Side-chain swaps in a minibinder against an Absicoccus C-GCAxxG-C-C family protein

The starting design is a 91-residue minibinder that lays its strands and loops against a mostly helical surface of the target, a C-GCAxxG-C-C family protein from Absicoccus. All structures and binding effects here are computed, not measured.

Target sequence: MKEPSEELIEQIAHDFTQEHMMCSQVTFAYAAKKLGYNVDTAKHMASIFGGGMMNGERCGALTGALMGLGLKYGHSGPEDKANEQTLQAKKKALEAAFMDQYHSLLCKDVIGANFGTPEGQKKIQEEQLTKNCPLLTARVCMLLDELL

Starting binder sequence: GYKFRYETNKLVYVLPKEKDGKLILDVDIVGMKRPYVATITNAKDPSKTYTVEDFKLEKNKFGYVAKGTVTLPLSEADDEFIVVATKKKKQ

Computed backbone of the complex, before any changes:
């Protein structure tokens, strides 16, 4: 993956440091803004997907981005499924690029500890294991620029 | 534990450790390749300000991290510190 621009890193840094957003909120809000959807609604919906859904599971940056793909290529019934194959192809491309760079789709593997256990939470806090997540989040936002 | 208040919009992280009767602060500035200055100021006594300028740039699978360190008296370990990172002014 390409390196994020300084401007994108500064935007993402603002989201984490000033807006206190989780990675899932950042990527979903980024997609919502790009597509003209309500950003506050996106932040609300994505609130629980950070920390791998608080259990060290699927990385929050990915889950927010997947919801973003859904905004453009999703469906709500049988009559709006025209984009289903495109949606699945875009998901596969997003996850393949992420896997190539980070070698796992799981939060616990990427950061080296599990938000879902007290021991993992303590280690994350004491060793600041999420300090690189804003950079990872910025790269997912760059993938959304290509995929949306 | 240790009390740090981050008054910056930069991705700055301070990891304290105690060694040989001193408080050692490892400072990371994440995502930046440009020269920065970090100041760590004792909130109760602003004359006690510690500056980190000579960051070593490293790269990992996430991107660039500027790493620096500063040593404080252990007597200040229970105090609160204000952390600010700013770009160096061009000469």
């Amino acid at each position: 993956m390409k390196e994020p621009s300084e401007e994108l890193i500064e935007q993402i840094a603002h989201d984490f440091t000033q807006e206190h957003m989780m990675c899932s909120q950042v990527t979903f809000a980024y997609a919502a803004k790009k597509l003209g959807y309500n950003v506050d609604t996106a932040k609300h919906m994505a609130s629980i997907f950070g920390g791998g859904m608080m259990n060290g599971e699927r990385c929050g940056a990915l889950t927010g981005a997947l919801m973003g793909l859904g905004l453009k290529y999703g469906h709500s019934g049988p009559e709006d499924k025209a984009n289903e194959q495109t949606l699945q192809a875009k998901k596969k491309a997003l996850e393949a690029a992420f896997m190539d760079q980070y070698h796992s789709l799981l939060c616990k593997d990427v950061i080296g500890a599990n938000f879902g256990t007290p021991e993992g939470q303590k280690k994350i806090q004491e060793e600041q294991l999420t300090k690189n997540c804003p950079l990872l989040t910025a790269r997912v936002c760059m993938l959304l620029d290509e995929l949306l | 534990g240790y009390k740090f208040r981050y008054e910056t919009n930069k991705l700055v992280y301070v990891l304290p450790k105690e060694k040989d009767g001193k408080l050692i602060l490892d400072v990371d500035i994440v995502g930046m390749k440009r020269p920065y200055v970090a100041t760590i100021t004792n909130a109760k006594d602003p004359s006690k300000t510690y500056t980190v300028e000579d960051f070593k740039l490293e790269k990992n699978k996430f991107g660039y991290v500027a790493k620096g360190t500063v040593t404080l008296p252990l007597s200040e370990a229970d105090d609160e510190f204000i952390v600010v990172a700013t770009k160096k002014k061009k000469q």

Binder F62 sits among target Y102, V110, N132, L135 and L136, while binder L11 and V30 cover target A13, P134 and L135. Binder K10, R34, K59 and K87 form salt bridges with an acidic patch made of target E3, E6 and E10. Target K131 meets binder Y13 and D28, with the like charge of binder K67 nearby. Each mutant is built on and compared with the template, meaning the best design so far, and all swaps are in the binder.

1. K10Y puts an aromatic ring in place of a loop lysine that forms a salt bridge with target E10. The modelled interaction gets stronger, and this mutant becomes the template. Binder Y10 only grazes target T17, but neighbouring binder N9 gains a hydrogen bond to target Q18. The salt bridge appears dispensable, and the loop may settle better with an uncharged residue here.

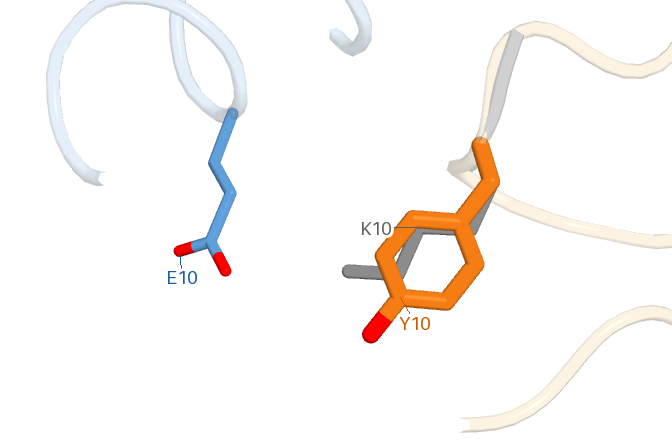
K10Y beside target E10, with the old side chain in gray, the new one in orange and the target in blue. In every panel, a dashed line is a polar contact in that particular model; a bond that most other predictions lack is treated as absent in the text.

2. L11F/R34Y changes a loop leucine lying against target A13 and P134 and a loop arginine paired with target E6. The modelled interaction becomes much weaker, so neither swap is kept. No reliable placement of the binder emerges. Phenylalanine may be too bulky for the leucine's spot, and tyrosine cannot replace the arginine's charge, but either swap could be responsible.

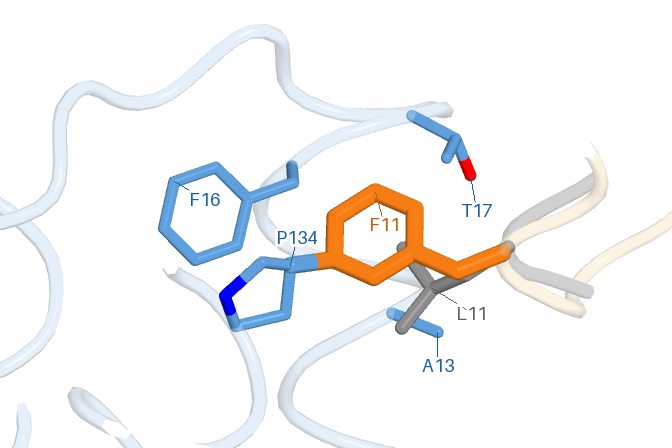
L11F with target A13, F16, T17 and P134.

3. G31A adds a methyl group to a loop glycine that lightly brushes target I9 and L135. The result is a much weaker modelled interaction, and glycine stays. The alanine just reaches target I9, and binder M32 loses its packing against target E10. These small changes hardly explain the drop; perhaps the loop needs a backbone shape that glycine adopts more easily.

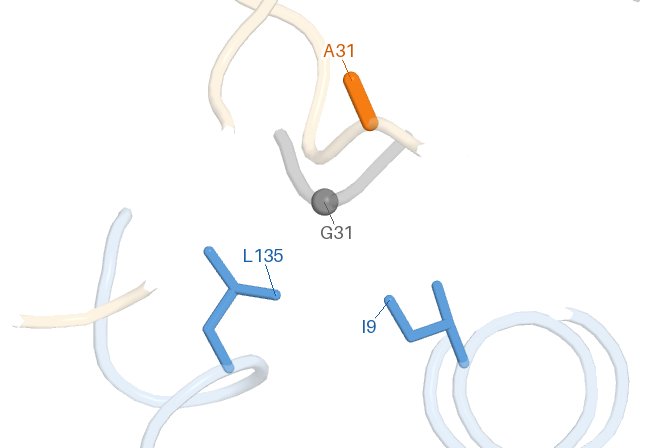
G31A near target I9 and L135.

4. Y10I/D79S replaces the tyrosine grazing target T17 and a loop aspartate with no lasting target contact. The modelled interaction strengthens, and both swaps enter the template. Binder I10 also just skims target T17, and binder S79 makes no consistent contact. Elsewhere, binder L15 and Y64 come to rest against target E127 and E3 respectively, while binder N9 loses its hydrogen bond to target Q18. A small shift in seating may account for the gain, which cannot be assigned to either swap.

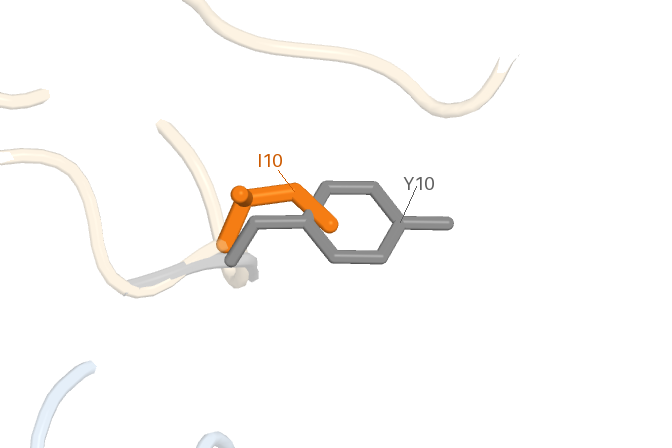
Y10I, with no target residue close enough to be drawn.

5. M32R/Y64W alters a loop methionine lying across target E6, I9 and E10 and a strand tyrosine resting on target E3. This pair weakens the modelled interaction and is dropped. Binder R32 forms a salt bridge with target E3, hydrogen-bonds to the backbone of target P4 and touches target I9, while binder W64 makes only glancing contact. Among other shifts, binder K59 loses its own bridge to target E3 and binder L15 leaves target E127. The losses may outweigh the new bonds.

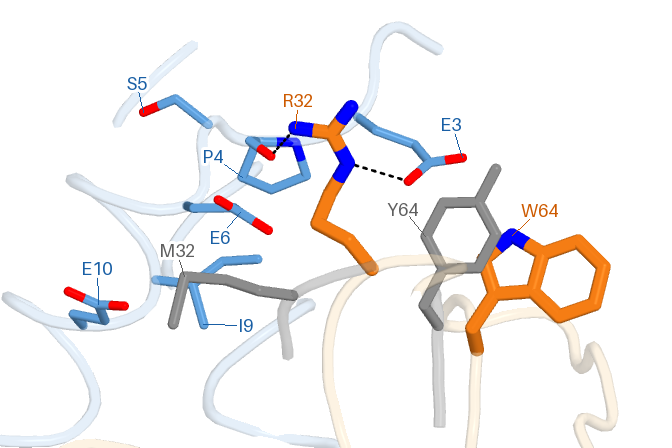
M32R/Y64W with target E3, P4, E6, I9 and E10.

6. M32R/V65E makes the same swap of the methionine on target E6, I9 and E10, together with one at a strand valine that has no regular target contact. The modelled interaction comes out stronger, and the template takes both. Binder R32 again engages target E3 and the P4 backbone, and lies along target E6 and I9. Binder E65 adds a salt bridge to target K131 and a hydrogen bond to target N132, while binder N9 moves from target Q18 to H14. Both new charges meet opposite ones, which probably helps. The contrast with mutant 5 suggests that the swap accompanying M32R matters.

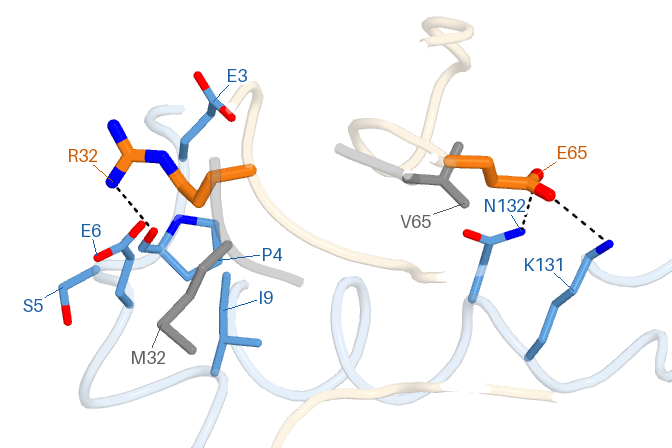
M32R/V65E with target E3, P4, E6, I9, K131 and N132.

7. Y13N/D28G changes two strand residues that press against target K131: the tyrosine also hydrogen-bonds to its backbone, and the aspartate pairs with its charge. The modelled interaction weakens sharply, and the template stands. The binder no longer has a dependable position on the target. Stripping both packing and charge from around this lysine is a likely cause, though glycine may also destabilize the strand.

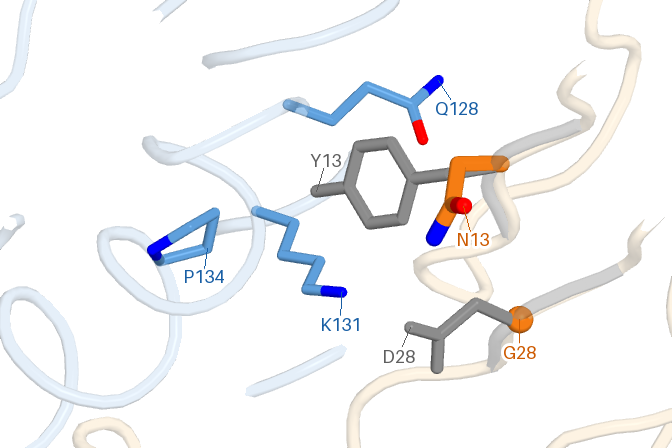
Y13N/D28G laid onto the template's pose, with target Q128, K131 and P134.

8. N9M replaces a loop asparagine that touches target E10 and H14 and hydrogen-bonds to the histidine. A far weaker modelled interaction follows, so asparagine is retained. The predicted complex is too uncertain to show new contacts. Methionine is longer and lacks the amide, which suggests that this site suits a compact polar group.

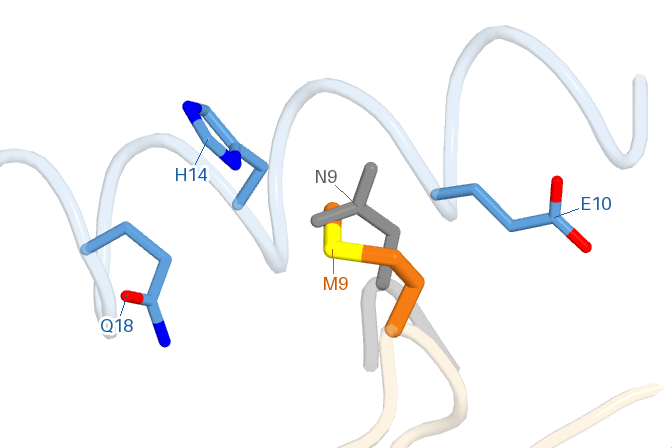
N9M with target E10, H14 and Q18.

9. E65M exchanges the glutamate bonded to target K131 and N132 for an uncharged side chain of similar length. With methionine the modelled interaction is much weaker, and the swap is discarded. No trustworthy arrangement of the complex is found. Reach alone seems insufficient here, since methionine cannot reproduce the carboxylate's polar bonds.

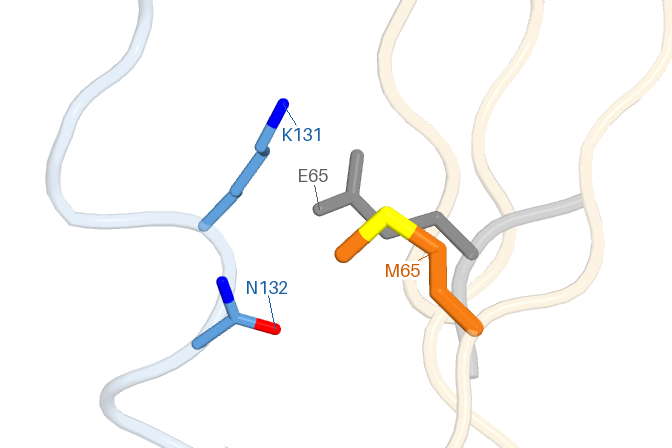
E65M beside target K131 and N132.

10. V30L/Y64W enlarges a strand valine seated on target K131, N132 and L135 and the tyrosine that now only skims target E3 and L135. The modelled interaction is essentially unchanged, and the template is left as it is. Binder L30 keeps the valine's partners, and binder W64 stays peripheral. Binder L11 gains packing against target I9 and L135, while binder E65 loses its hydrogen bond to target N132. These and other small changes may cancel out.

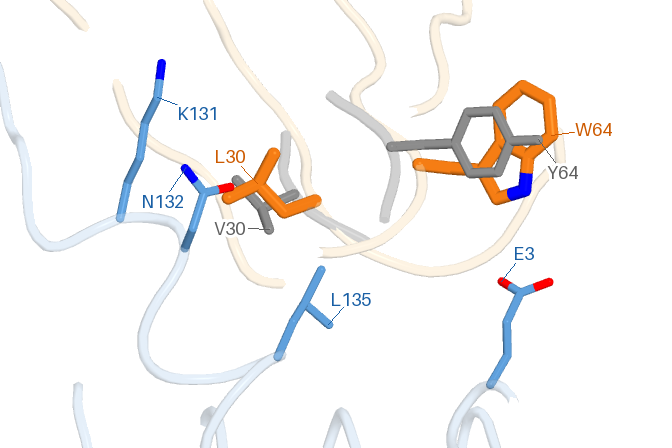
V30L/Y64W with target E3, K131, N132 and L135.

11. R32Y swaps the arginine that bonds to target E3 and the P4 backbone and lies along target E6 and I9. The modelled interaction gets weaker, so arginine remains. The tyrosine finds no stable contact, and binder N9 slips from target H14 back to Q18. A rigid, neutral ring seems a poor substitute for a flexible positive side chain at this acidic patch.

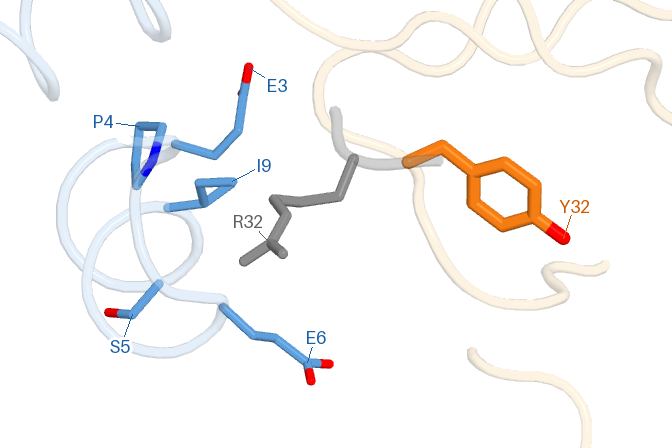
R32Y with target E3, P4, S5, E6 and I9.

12. F62W enlarges the loop phenylalanine nestled among target Y102, V110, N132, L135 and L136, whose backbone hydrogen-bonds to target R139. Tryptophan weakens the modelled interaction and is not carried forward. It keeps all the same partners, so the contacts do not explain the result. The larger ring may fit this mostly hydrophobic pocket less comfortably.

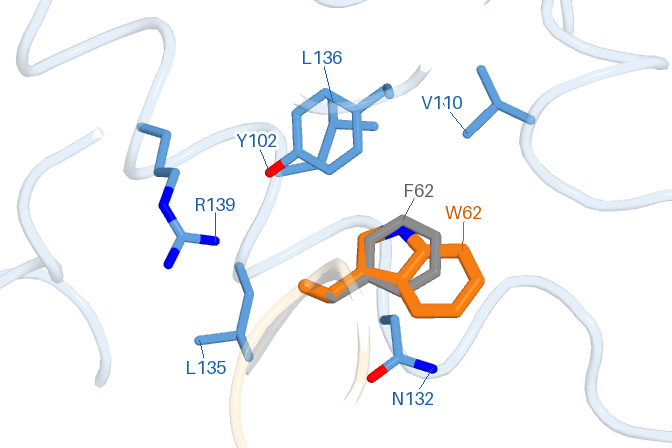
F62W among target Y102, V110, N132, L135, L136 and R139.

13. V30L/R32P changes the valine on target K131, N132 and L135 along with the arginine bonded to target E3 and P4. The modelled interaction is weaker than the template's, and both swaps are set aside. Binder P32 still touches target E6 and I9 but makes neither polar bond. Binder L30 loses target K131, and binder N9 leaves target H14. Because V30L is tolerated in mutant 10, proline is the likelier cause, although it is not tested alone.

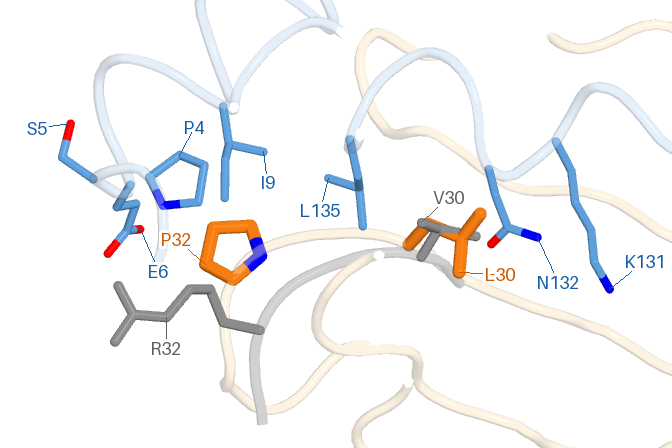
V30L/R32P with target P4, E6, I9, K131, N132 and L135.

14. E65A puts a methyl side chain where the glutamate bonds to target K131 and N132. The modelled interaction becomes far weaker, and the template keeps glutamate. Alanine makes no sustained contact, and binder F62 loses its packing against target L135. Since both a long and a short neutral residue fare badly, the carboxylate is probably what matters, and it may also help seat the nearby phenylalanine loop.

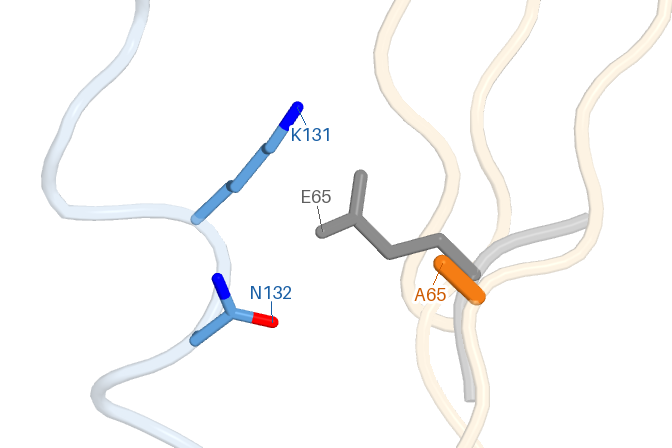
E65A beside target K131 and N132.

15. F62L places a smaller, aliphatic side chain where the ring contacts target Y102, V110, N132, L135 and L136. This greatly weakens the modelled interaction, and phenylalanine stays. The binder cannot be placed with any certainty. Taken with F62W, the result suggests a pocket selective for size and shape, which leucine underfills despite being hydrophobic.

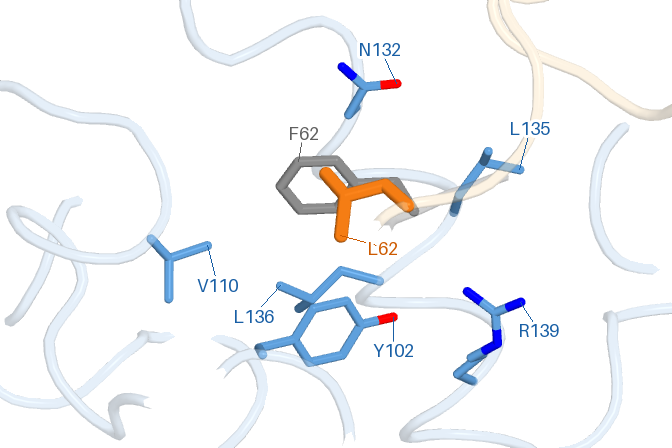
F62L laid onto the template's pose, with target Y102, V110, N132, L135, L136 and R139.

16. N60H/K87R replaces a loop asparagine that just reaches target N132 and a strand lysine bridging target E6 and E10. The mutant has a much weaker modelled interaction and is not kept. Its position on the target is unresolved. Arginine preserves the charge, so its broader head group may fit poorly between the glutamates, or histidine may disturb the loop carrying binder F62. The two effects cannot be separated.

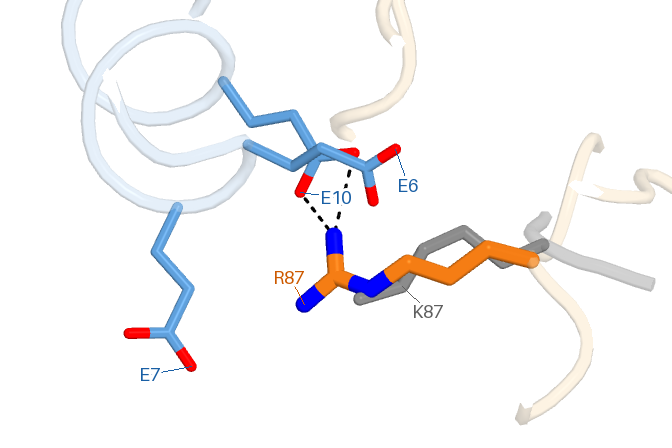
K87R with target E6, E7 and E10.

17. R32E reverses the charge of the arginine that contacts target E3, P4, E6 and I9. The modelled interaction weakens greatly, leaving the template unchanged. No convincing bound arrangement is predicted. Repulsion from the target's glutamates is the likely reason, consistent with the milder losses seen in mutants carrying neutral tyrosine or proline here.

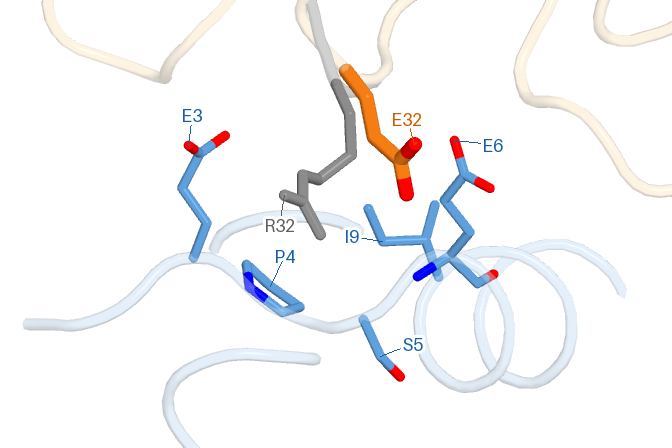
R32E laid onto the template's pose, with target E3, P4, S5, E6 and I9.

The best design overall is mutant 6, which carries K10I/M32R/V65E/D79S relative to the start. Its modelled interaction is much stronger than that of the starting design, and its interface is predicted with confidence.

Final binder sequence: GYKFRYETNILVYVLPKEKDGKLILDVDIVGRKRPYVATITNAKDPSKTYTVEDFKLEKNKFGYEAKGTVTLPLSEADSEFIVVATKKKKQ

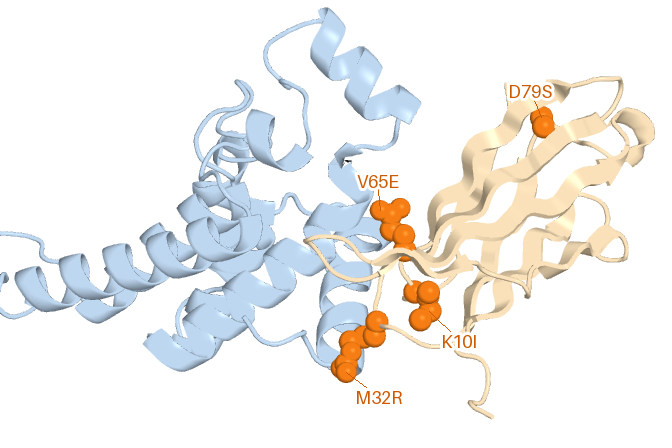
The whole final complex, with the target in pale blue, the binder in pale orange and the side chains that differ from the start as orange spheres.

The predictions favor a binder that combines a fitted hydrophobic anchor with complementary charges. At binder position 62, phenylalanine suits the pocket around target Y102, V110, L135 and L136 better than tryptophan or leucine. Binder position 65 calls for glutamate facing target K131 and N132, alongside binder Y13 and D28, which hold the same lysine but are tested only together. At the acidic patch of target E3, E6 and E10, the favored design presents a long positive side chain, binder R32, and retains binder R34 and K87.

Around these sites, the predictions favor a small hydrogen-bonding residue at binder position 9 for target H14, an uncharged residue at binder position 10 and glycine at binder position 31. Binder V30 and Y64 tolerate joint enlargement without benefit. The changes to avoid in the binder are a negative charge at 32, a nonpolar residue at 9 or 65, a resized anchor at 62, and loss of the side chains surrounding target K131. The pairs L11F/R34Y and N60H/K87R are also strongly disfavored, though the responsible swap in each remains unknown.